Ranking nanobody variants against an HK97 gp10 family phage protein

The target is an HK97 gp10 family phage protein: MVKQTLSASVRQFANMTKMQMRDVFAESVQDVVDAAQLPRAKGGRIPVDTGNLRNSLASGLNGTIGAPDATSYVVTLSQLELGDIAQFAWTAPYARRIELGFSGTDSLGRTYEQAGAHFLGSAVAQWPQFVTANAARLEK

The starting nanobody, numbered sequentially rather than by an antibody scheme, is: QLQLVESGGGLVQAGGSMRLSCAASRNIITFYVGWHRQAPGKQRELVAKIRLHLILYADSVKGRFTISRDNTKNTVYLQMNSLKVEDTAVYYCAAYDRYLDEDYWGQGTQVTVSS

Folding the sequences together gives this model.
Amino acid sequence: MVKQTLSASVRQFANMTKMQMRDVFAESVQDVVDAAQLPRAKGGRIPVDTGNLRNSLASGLNGTIGAPDATSYVVTLSQLELGDIAQFAWTAPYARRIELGFSGTDSLGRTYEQAGAHFLGSAVAQWPQFVTANAARLEK
Amino acid sequence: QLQLVESGGGLVQAGGSMRLSCAASRNIITFYVGWHRQAPGKQRELVAKIRLHLILYADSVKGRFTISRDNTKNTVYLQMNSLKVEDTAVYYCAAYDRYLDEDYWGQGTQVTVSS
């Protein structure tokens, strides 16, 4: 299971109204999950075979996590209010191994190594750019 | 499969208003939705787009056009005020399915603004 919790930095949201902060925060969280769900074939990092990993995404607010669904985060984030904690988990048993990678040796001495996909980590790293872009969409 | 059907276009005098509607054949709450337009001899351009809460408008329409959606009716709207002759174009409703990475387009509705 791969889990991520996101919260807004007070400095990133300075000089915004409560409604603006909610909107920019929720939109930016959606951008992170969109990026994490982007398949390798489309320029992202999450591997897609049957779609089981993407479909294992469970989303929730304030410790209540719903049933897995690849787009569950959209409805969850539409319900987000300022002060909520958004939580996301890829519940497939192999999700952590795909994200972080693995290495091992079999009984014949052959070594196996798989680099991590980092579909979540790379998406989270884009947080500052997403917040900046979404804040720029506020009215002028 | 998603079908989008635009309505509400037609002829209007400069300075007037018009409201476009786009009916979707099913629930579109998880889609990015928007309006594009194509004037004669020009490339299709974004007019307005809704993602979650935030809306992007083309600079040429900001302050005059308002996009909205009603997810209970599976409908996207474009309210166009203070229309100018340069707003004359075919207007297309668009929806992007982020799960399938597929774009869906309506057939378009003509908006003609006369001076």

All structures here are computed rather than measured, as is every verdict on whether an edit strengthens, weakens or preserves binding.

Round 1 makes the edit L52->R in the binder's CDR2, and the modelled interaction gets much weaker. In the starting design, L52 rests against target residues A26, E27, Q30, L77 and S78, while its backbone hydrogen-bonds to E27. The arginine variant cannot be placed reliably, so its contacts are unknown. A long, charged side chain probably fits poorly in this partly nonpolar patch. The starting design remains the baseline.

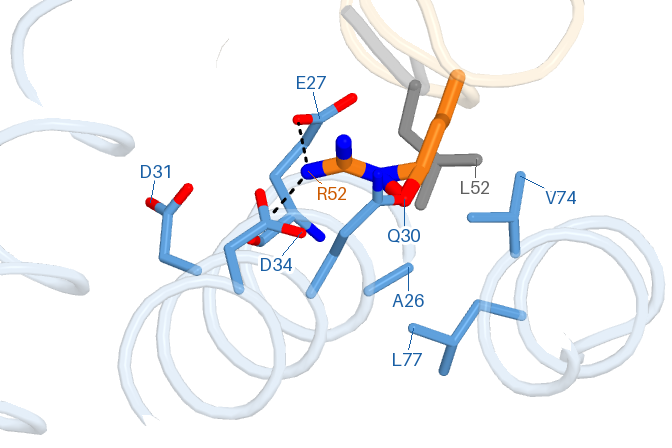
L52->R, with the old side chain in gray, the new one in orange and target residues, including A26, E27, Q30 and L77, in blue. Throughout, dashed lines are the polar contacts of just the one model drawn; the text counts only contacts that most of the models share.

Round 2 combines L52->Y with R98->K in CDR3, and the pair is predicted to destabilize the complex greatly. In the baseline, R98 forms a salt bridge with target D34 and touches target V74. No dependable pose emerges for the variant. Tyrosine may be too bulky for the leucine's site, and lysine keeps the charge but has less reach than arginine; their effects cannot be separated.

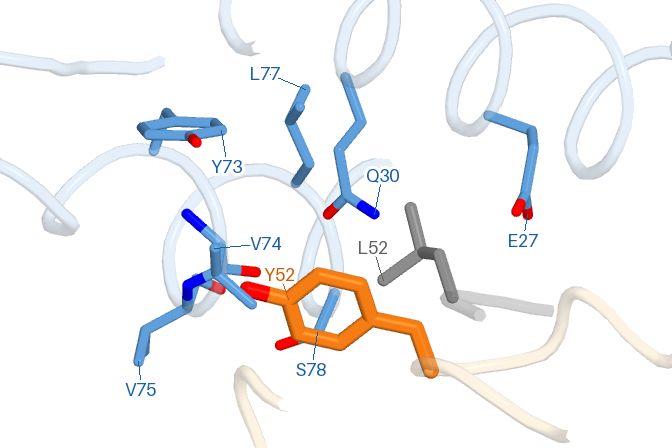
L52->Y, laid onto the baseline pose, near target E27, Q30, L77 and S78.

Round 3 tries Y32->E in CDR1, and the modelled interaction gets stronger. The tyrosine hydrogen-bonds to target D34, whereas the glutamate has no lasting contact with the target. The benefit may be indirect: binder R51 now lies against target E27 and Q30, hydrogen-bonds to the E27 backbone and is no longer close to the positive target R137. Binder R98 loses its contact with target V74. E32 becomes part of the baseline.

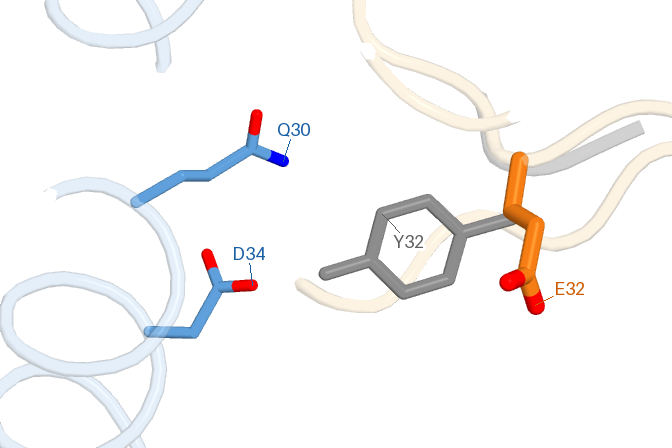
Y32->E beside target Q30 and D34.

In round 4, Y99->D in CDR3 is predicted to destabilize the complex. Y99 lies against target R54, A70 and T71, and hydrogen-bonds to target N55 and, through its backbone, to R54. Aspartate gains a salt bridge with R54 and still touches T71, but gives up the rest. The charge pair apparently cannot replace a broad ring that both packs and hydrogen-bonds, so Y99 stays.

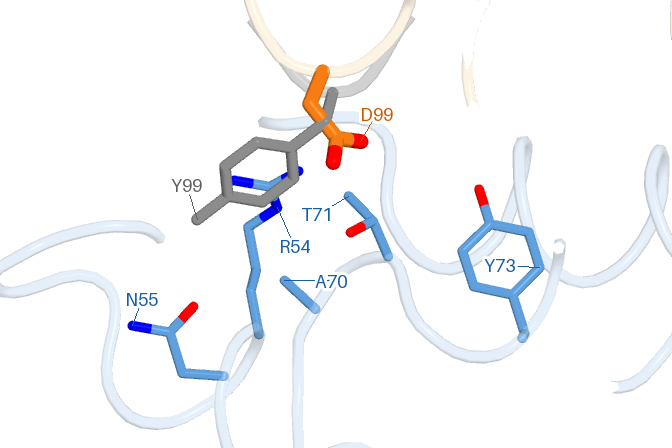
Y99->D with target R54, N55, A70 and T71.

Round 5 changes neighbors in CDR2, H53->G and L54->H, and the modelled interaction becomes far weaker. In the baseline, H53 contacts target R22 and D23, L54 contacts target V24, E27 and N134, and both backbones hydrogen-bond to E27. The variant has no trustworthy pose. Glycine may loosen the loop and histidine may be too polar a substitute for leucine, but neither can be blamed alone.

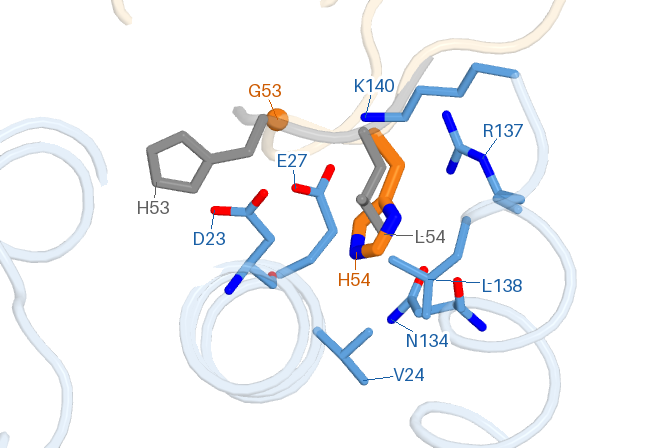
H53->G and L54->H, laid onto the baseline pose, near target D23, V24, E27 and N134.

Round 6 introduces D101->Y in CDR3, which is predicted to stabilize the complex. The aspartate reaches only target K42, with which it forms a salt bridge. Tyrosine spreads across target L38, P39, K42 and R54, and hydrogen-bonds to R54 and the backbone of Q37. Covering this loop surface seems to be worth more than the lost charge pair. Elsewhere, binder R51 gives up its round 3 gains and returns toward target R137, while binder E32 comes close to the likewise negative target D34. Y101 joins E32 in the baseline.

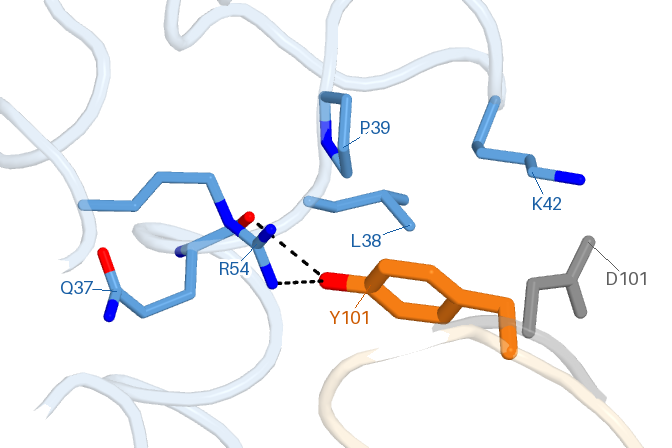
D101->Y with target Q37, L38, P39, K42 and R54.

With L54->R in round 7, the modelled interaction gets weaker. The binder's leucine sits against target D23, E27 and N134. Arginine retains the E27 contacts but leaves D23 and N134 for target R137, where the positive charges probably repel. Binder L52 also loses its backbone hydrogen bond to target E27. The edit is dropped.

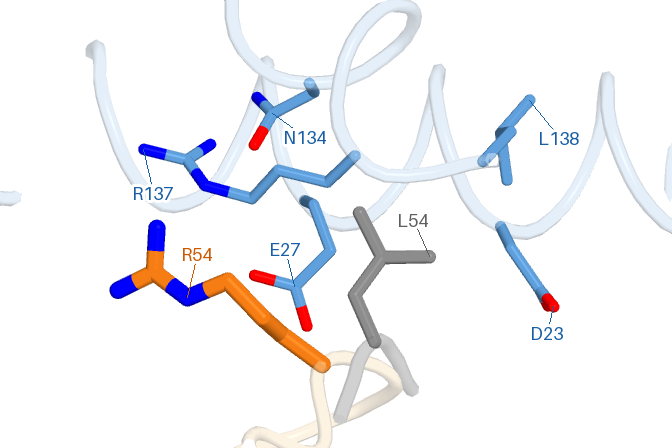
L54->R among target D23, E27, N134 and R137.

Round 8 tests Y57->F in CDR2, and the modelled interaction is essentially unchanged. Neither ring makes a persistent contact with the target, which likely explains why removing the hydroxyl matters so little. The baseline keeps Y57.

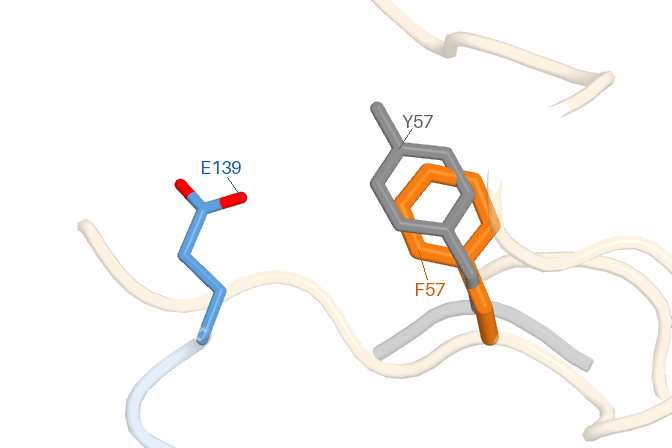
Y57->F, shown with target E139.

Round 9 pairs L52->D with Y57->F and is predicted to destabilize the complex severely. The variant finds no reliable binding position. Since Y57->F alone is neutral on this baseline, the aspartate is the likely cause. It would remove the leucine's nonpolar contact with target A26 and L77 and put a negative charge beside target E27.

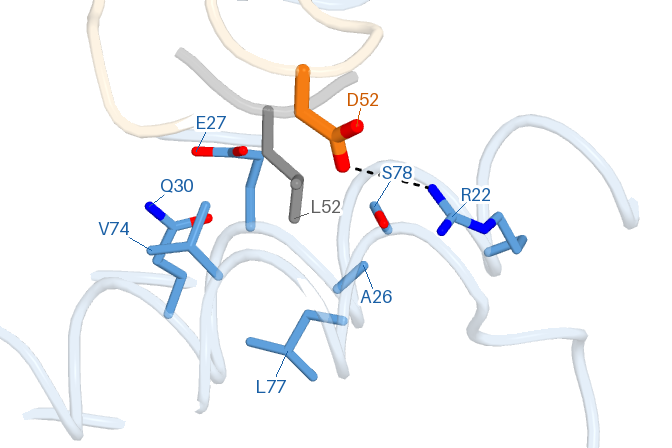
L52->D with target A26, E27, Q30, L77 and S78.

Round 10 makes the CDR2 edits R51->N and L54->Y, and the modelled interaction gets much weaker. In this baseline, R51 forms salt bridges with target E27, D31 and D34; the short, neutral asparagine only grazes E27 and Q30. Tyrosine at binder position 54 touches target E27 and L138 but not D23 or N134, and binder L52 loses its backbone hydrogen bond to E27. Both edits plausibly contribute, and neither is kept.

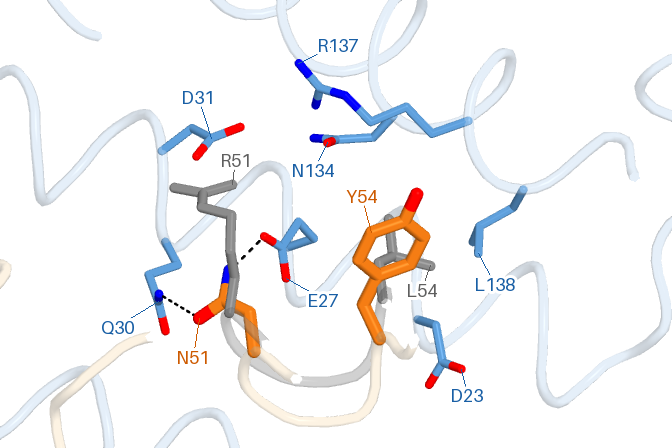
R51->N and L54->Y near target D23, E27, D31, N134 and L138.

In round 11, E32->D in CDR1 and I55->A in CDR2 are together predicted to stabilize the complex. E32 sits near the negative target D34, whereas the shorter aspartate merely brushes target Q30, which may ease repulsion. Binder position 55 has only a faint contact with target R137 before and after, and binder R98 gains a contact with target T71. Neither edit is tested alone, so the credit belongs to the pair, and both enter the baseline.

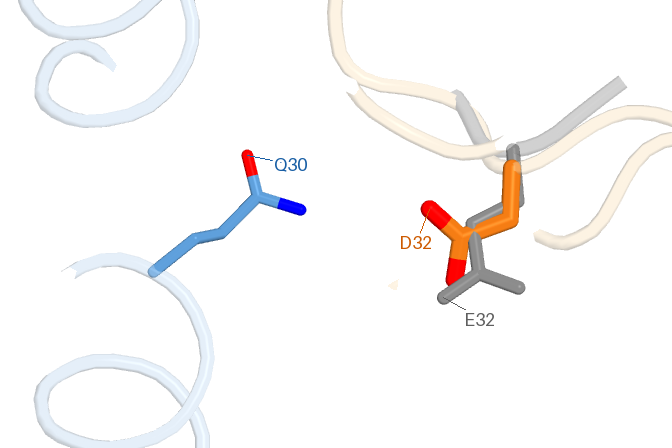
E32->D beside target Q30.

Round 12 applies Y57->E and R98->W, giving a far weaker modelled interaction. Binder position 57 still makes no sustained contact. R98 has a salt bridge with target D34 and lies against target T71 and V74, all of which tryptophan exchanges for a glancing contact with target R54. Binder Y101 also stops packing against R54. The contacts point to the loss of arginine, although an effect of the new glutamate cannot be excluded. The baseline stands.

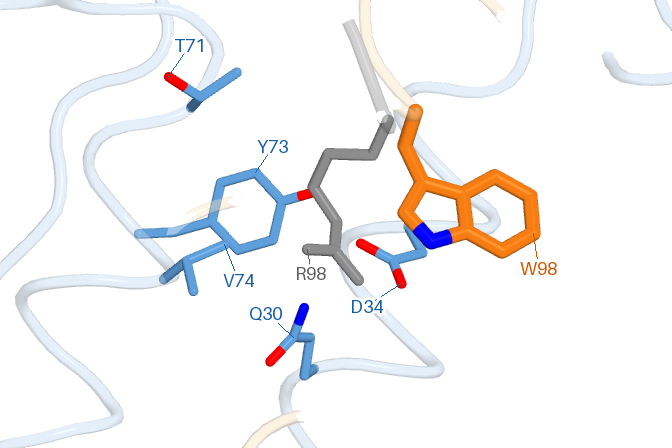
R98->W with target Q30, D34, T71 and V74.

Round 13 tries R51->Y alone, and it is predicted to destabilize the complex. Arginine forms salt bridges with target E27 and D31, at the price of sitting near target R137. Tyrosine removes that like-charge pairing and leans on R137, but this apparently does not make up for leaving the acidic residues. R51 is retained.

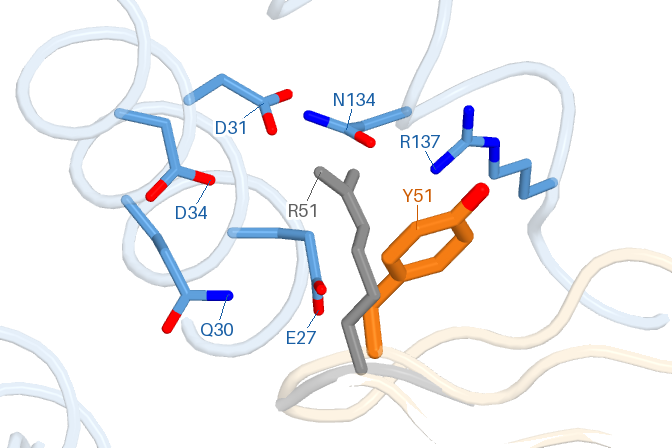
R51->Y near target E27, D31 and R137.

The modelled interaction gets weaker with L54->A in round 14. Leucine covers target D23, V24, E27 and N134, while alanine touches only target L138. The backbone hydrogen bonds from binder positions 52, 53 and 54 to target E27 all disappear. This suggests that the leucine side chain helps hold the loop's backbone in place as well as supplying contacts of its own. L54 stays.

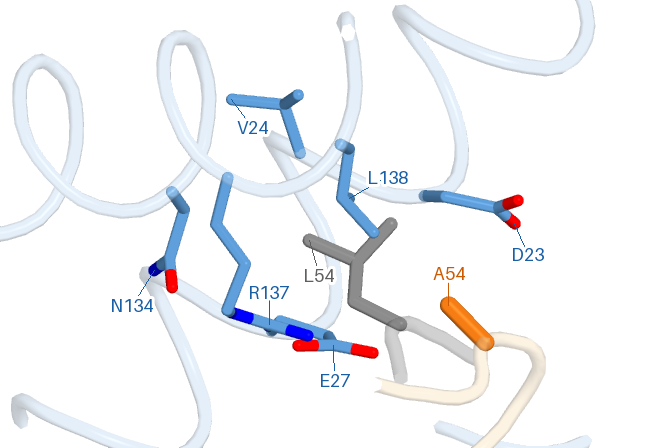
L54->A with target D23, V24, E27, N134 and L138.

Round 15 combines R51->W with Y101->I, and the predicted stability of the complex stays about the same. Tryptophan loses the salt bridges with target E27 and D31 and rests on target R137. Isoleucine still covers target L38, P39 and K42, but lacks the tyrosine's hydrogen bonds to Q37 and R54. The contacts do not explain why these losses cost so little, and one edit may be offsetting the other. The baseline keeps R51 and Y101.

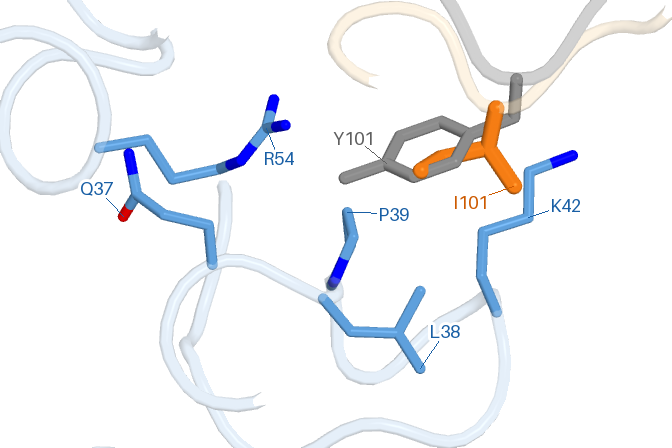
Y101->I with target Q37, L38, P39, K42 and R54.

In round 16, R51->H makes the modelled interaction weaker. Histidine is shorter than arginine and mostly uncharged at neutral pH, and it only skims target E27, Q30, D31 and R137. The likely cost is the loss of the salt bridges with no firm packing in return. The edit is not carried forward.

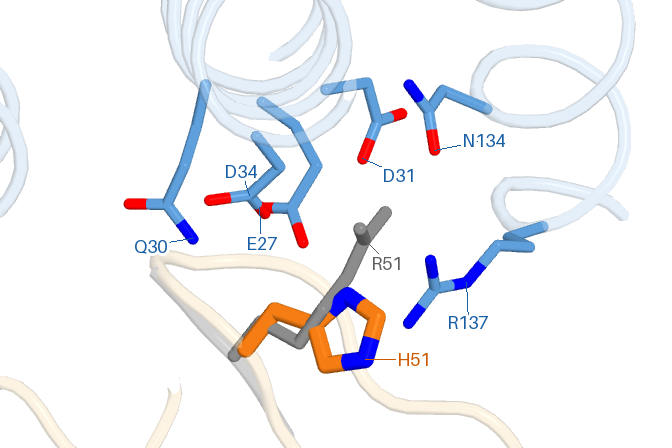
R51->H among target E27, Q30, D31 and R137.

Round 17 brings together L54->F and Y99->G, which are predicted to destabilize the complex. Phenylalanine preserves the leucine's contacts and adds target R137 and L138. Glycine loses the tyrosine's hydrogen bond to target N55 and its contact with A70, and scarcely reaches target R54 and T71. The missing tyrosine is the likelier cause, in line with round 4, but L54->F is not tested separately. Both edits are dropped.

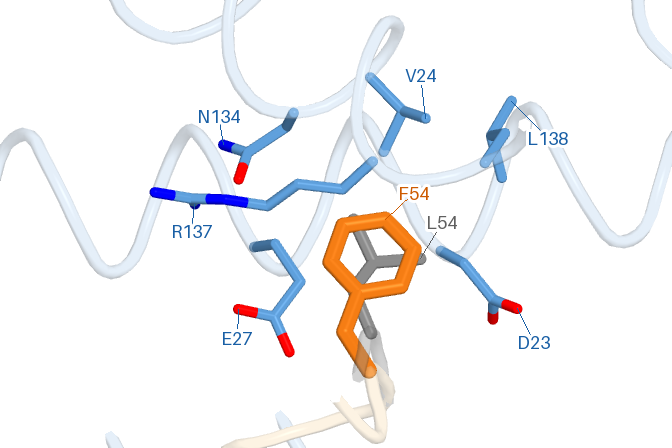
L54->F with target D23, V24, E27, N134, R137 and L138.

The best design overall is the baseline from round 11. It differs from the start by Y32->D, I55->A and D101->Y, its modelled interaction is much stronger, and its interface is predicted with confidence.

Its sequence is: QLQLVESGGGLVQAGGSMRLSCAASRNIITFDVGWHRQAPGKQRELVAKIRLHLALYADSVKGRFTISRDNTKNTVYLQMNSLKVEDTAVYYCAAYDRYLYEDYWGQGTQVTVSS

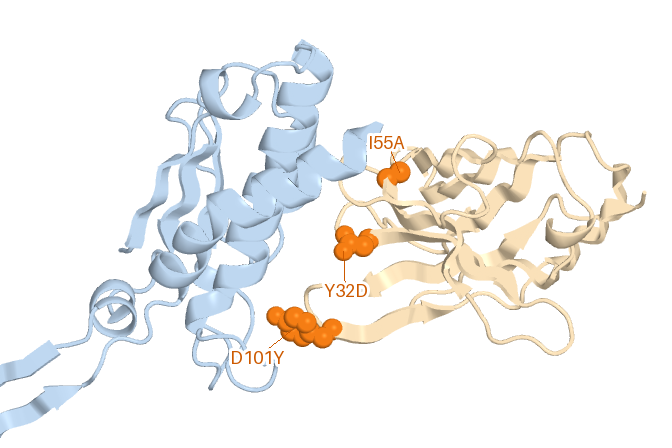
The whole final complex, with the target in pale blue, the binder in pale orange and the side chains that differ from the start as orange spheres.

Against this target, the predictions favor a CDR2 whose backbone at positions 52 to 54 hydrogen-bonds to target E27. Leucine suits binder position 52, against target A26, L77 and S78, and position 54, against target D23, V24 and N134, with H53 between them touching target R22 and D23. Arginines at binder positions 51 and 98 pair with the acidic helix face formed by target E27, D31 and D34, although tryptophan at 51 is tolerated alongside Y101->I.

In CDR3, the predictions favor tyrosine at 99, for target R54, N55, A70 and T71, and a large side chain with nonpolar surface at 101, over target L38, P39 and K42. In CDR1, I29 and T30 add contacts with target T71, V74 and V75. The small D32 and A55, both at the fringe of the binder's interface, are favored as a pair. The changes to avoid, on these predictions, are charge or probably extra bulk at binder position 52, arginine or alanine at 54, tyrosine or histidine at 51, removal of the ring at 99 and, on the evidence of paired edits only, replacement of H53 or R98.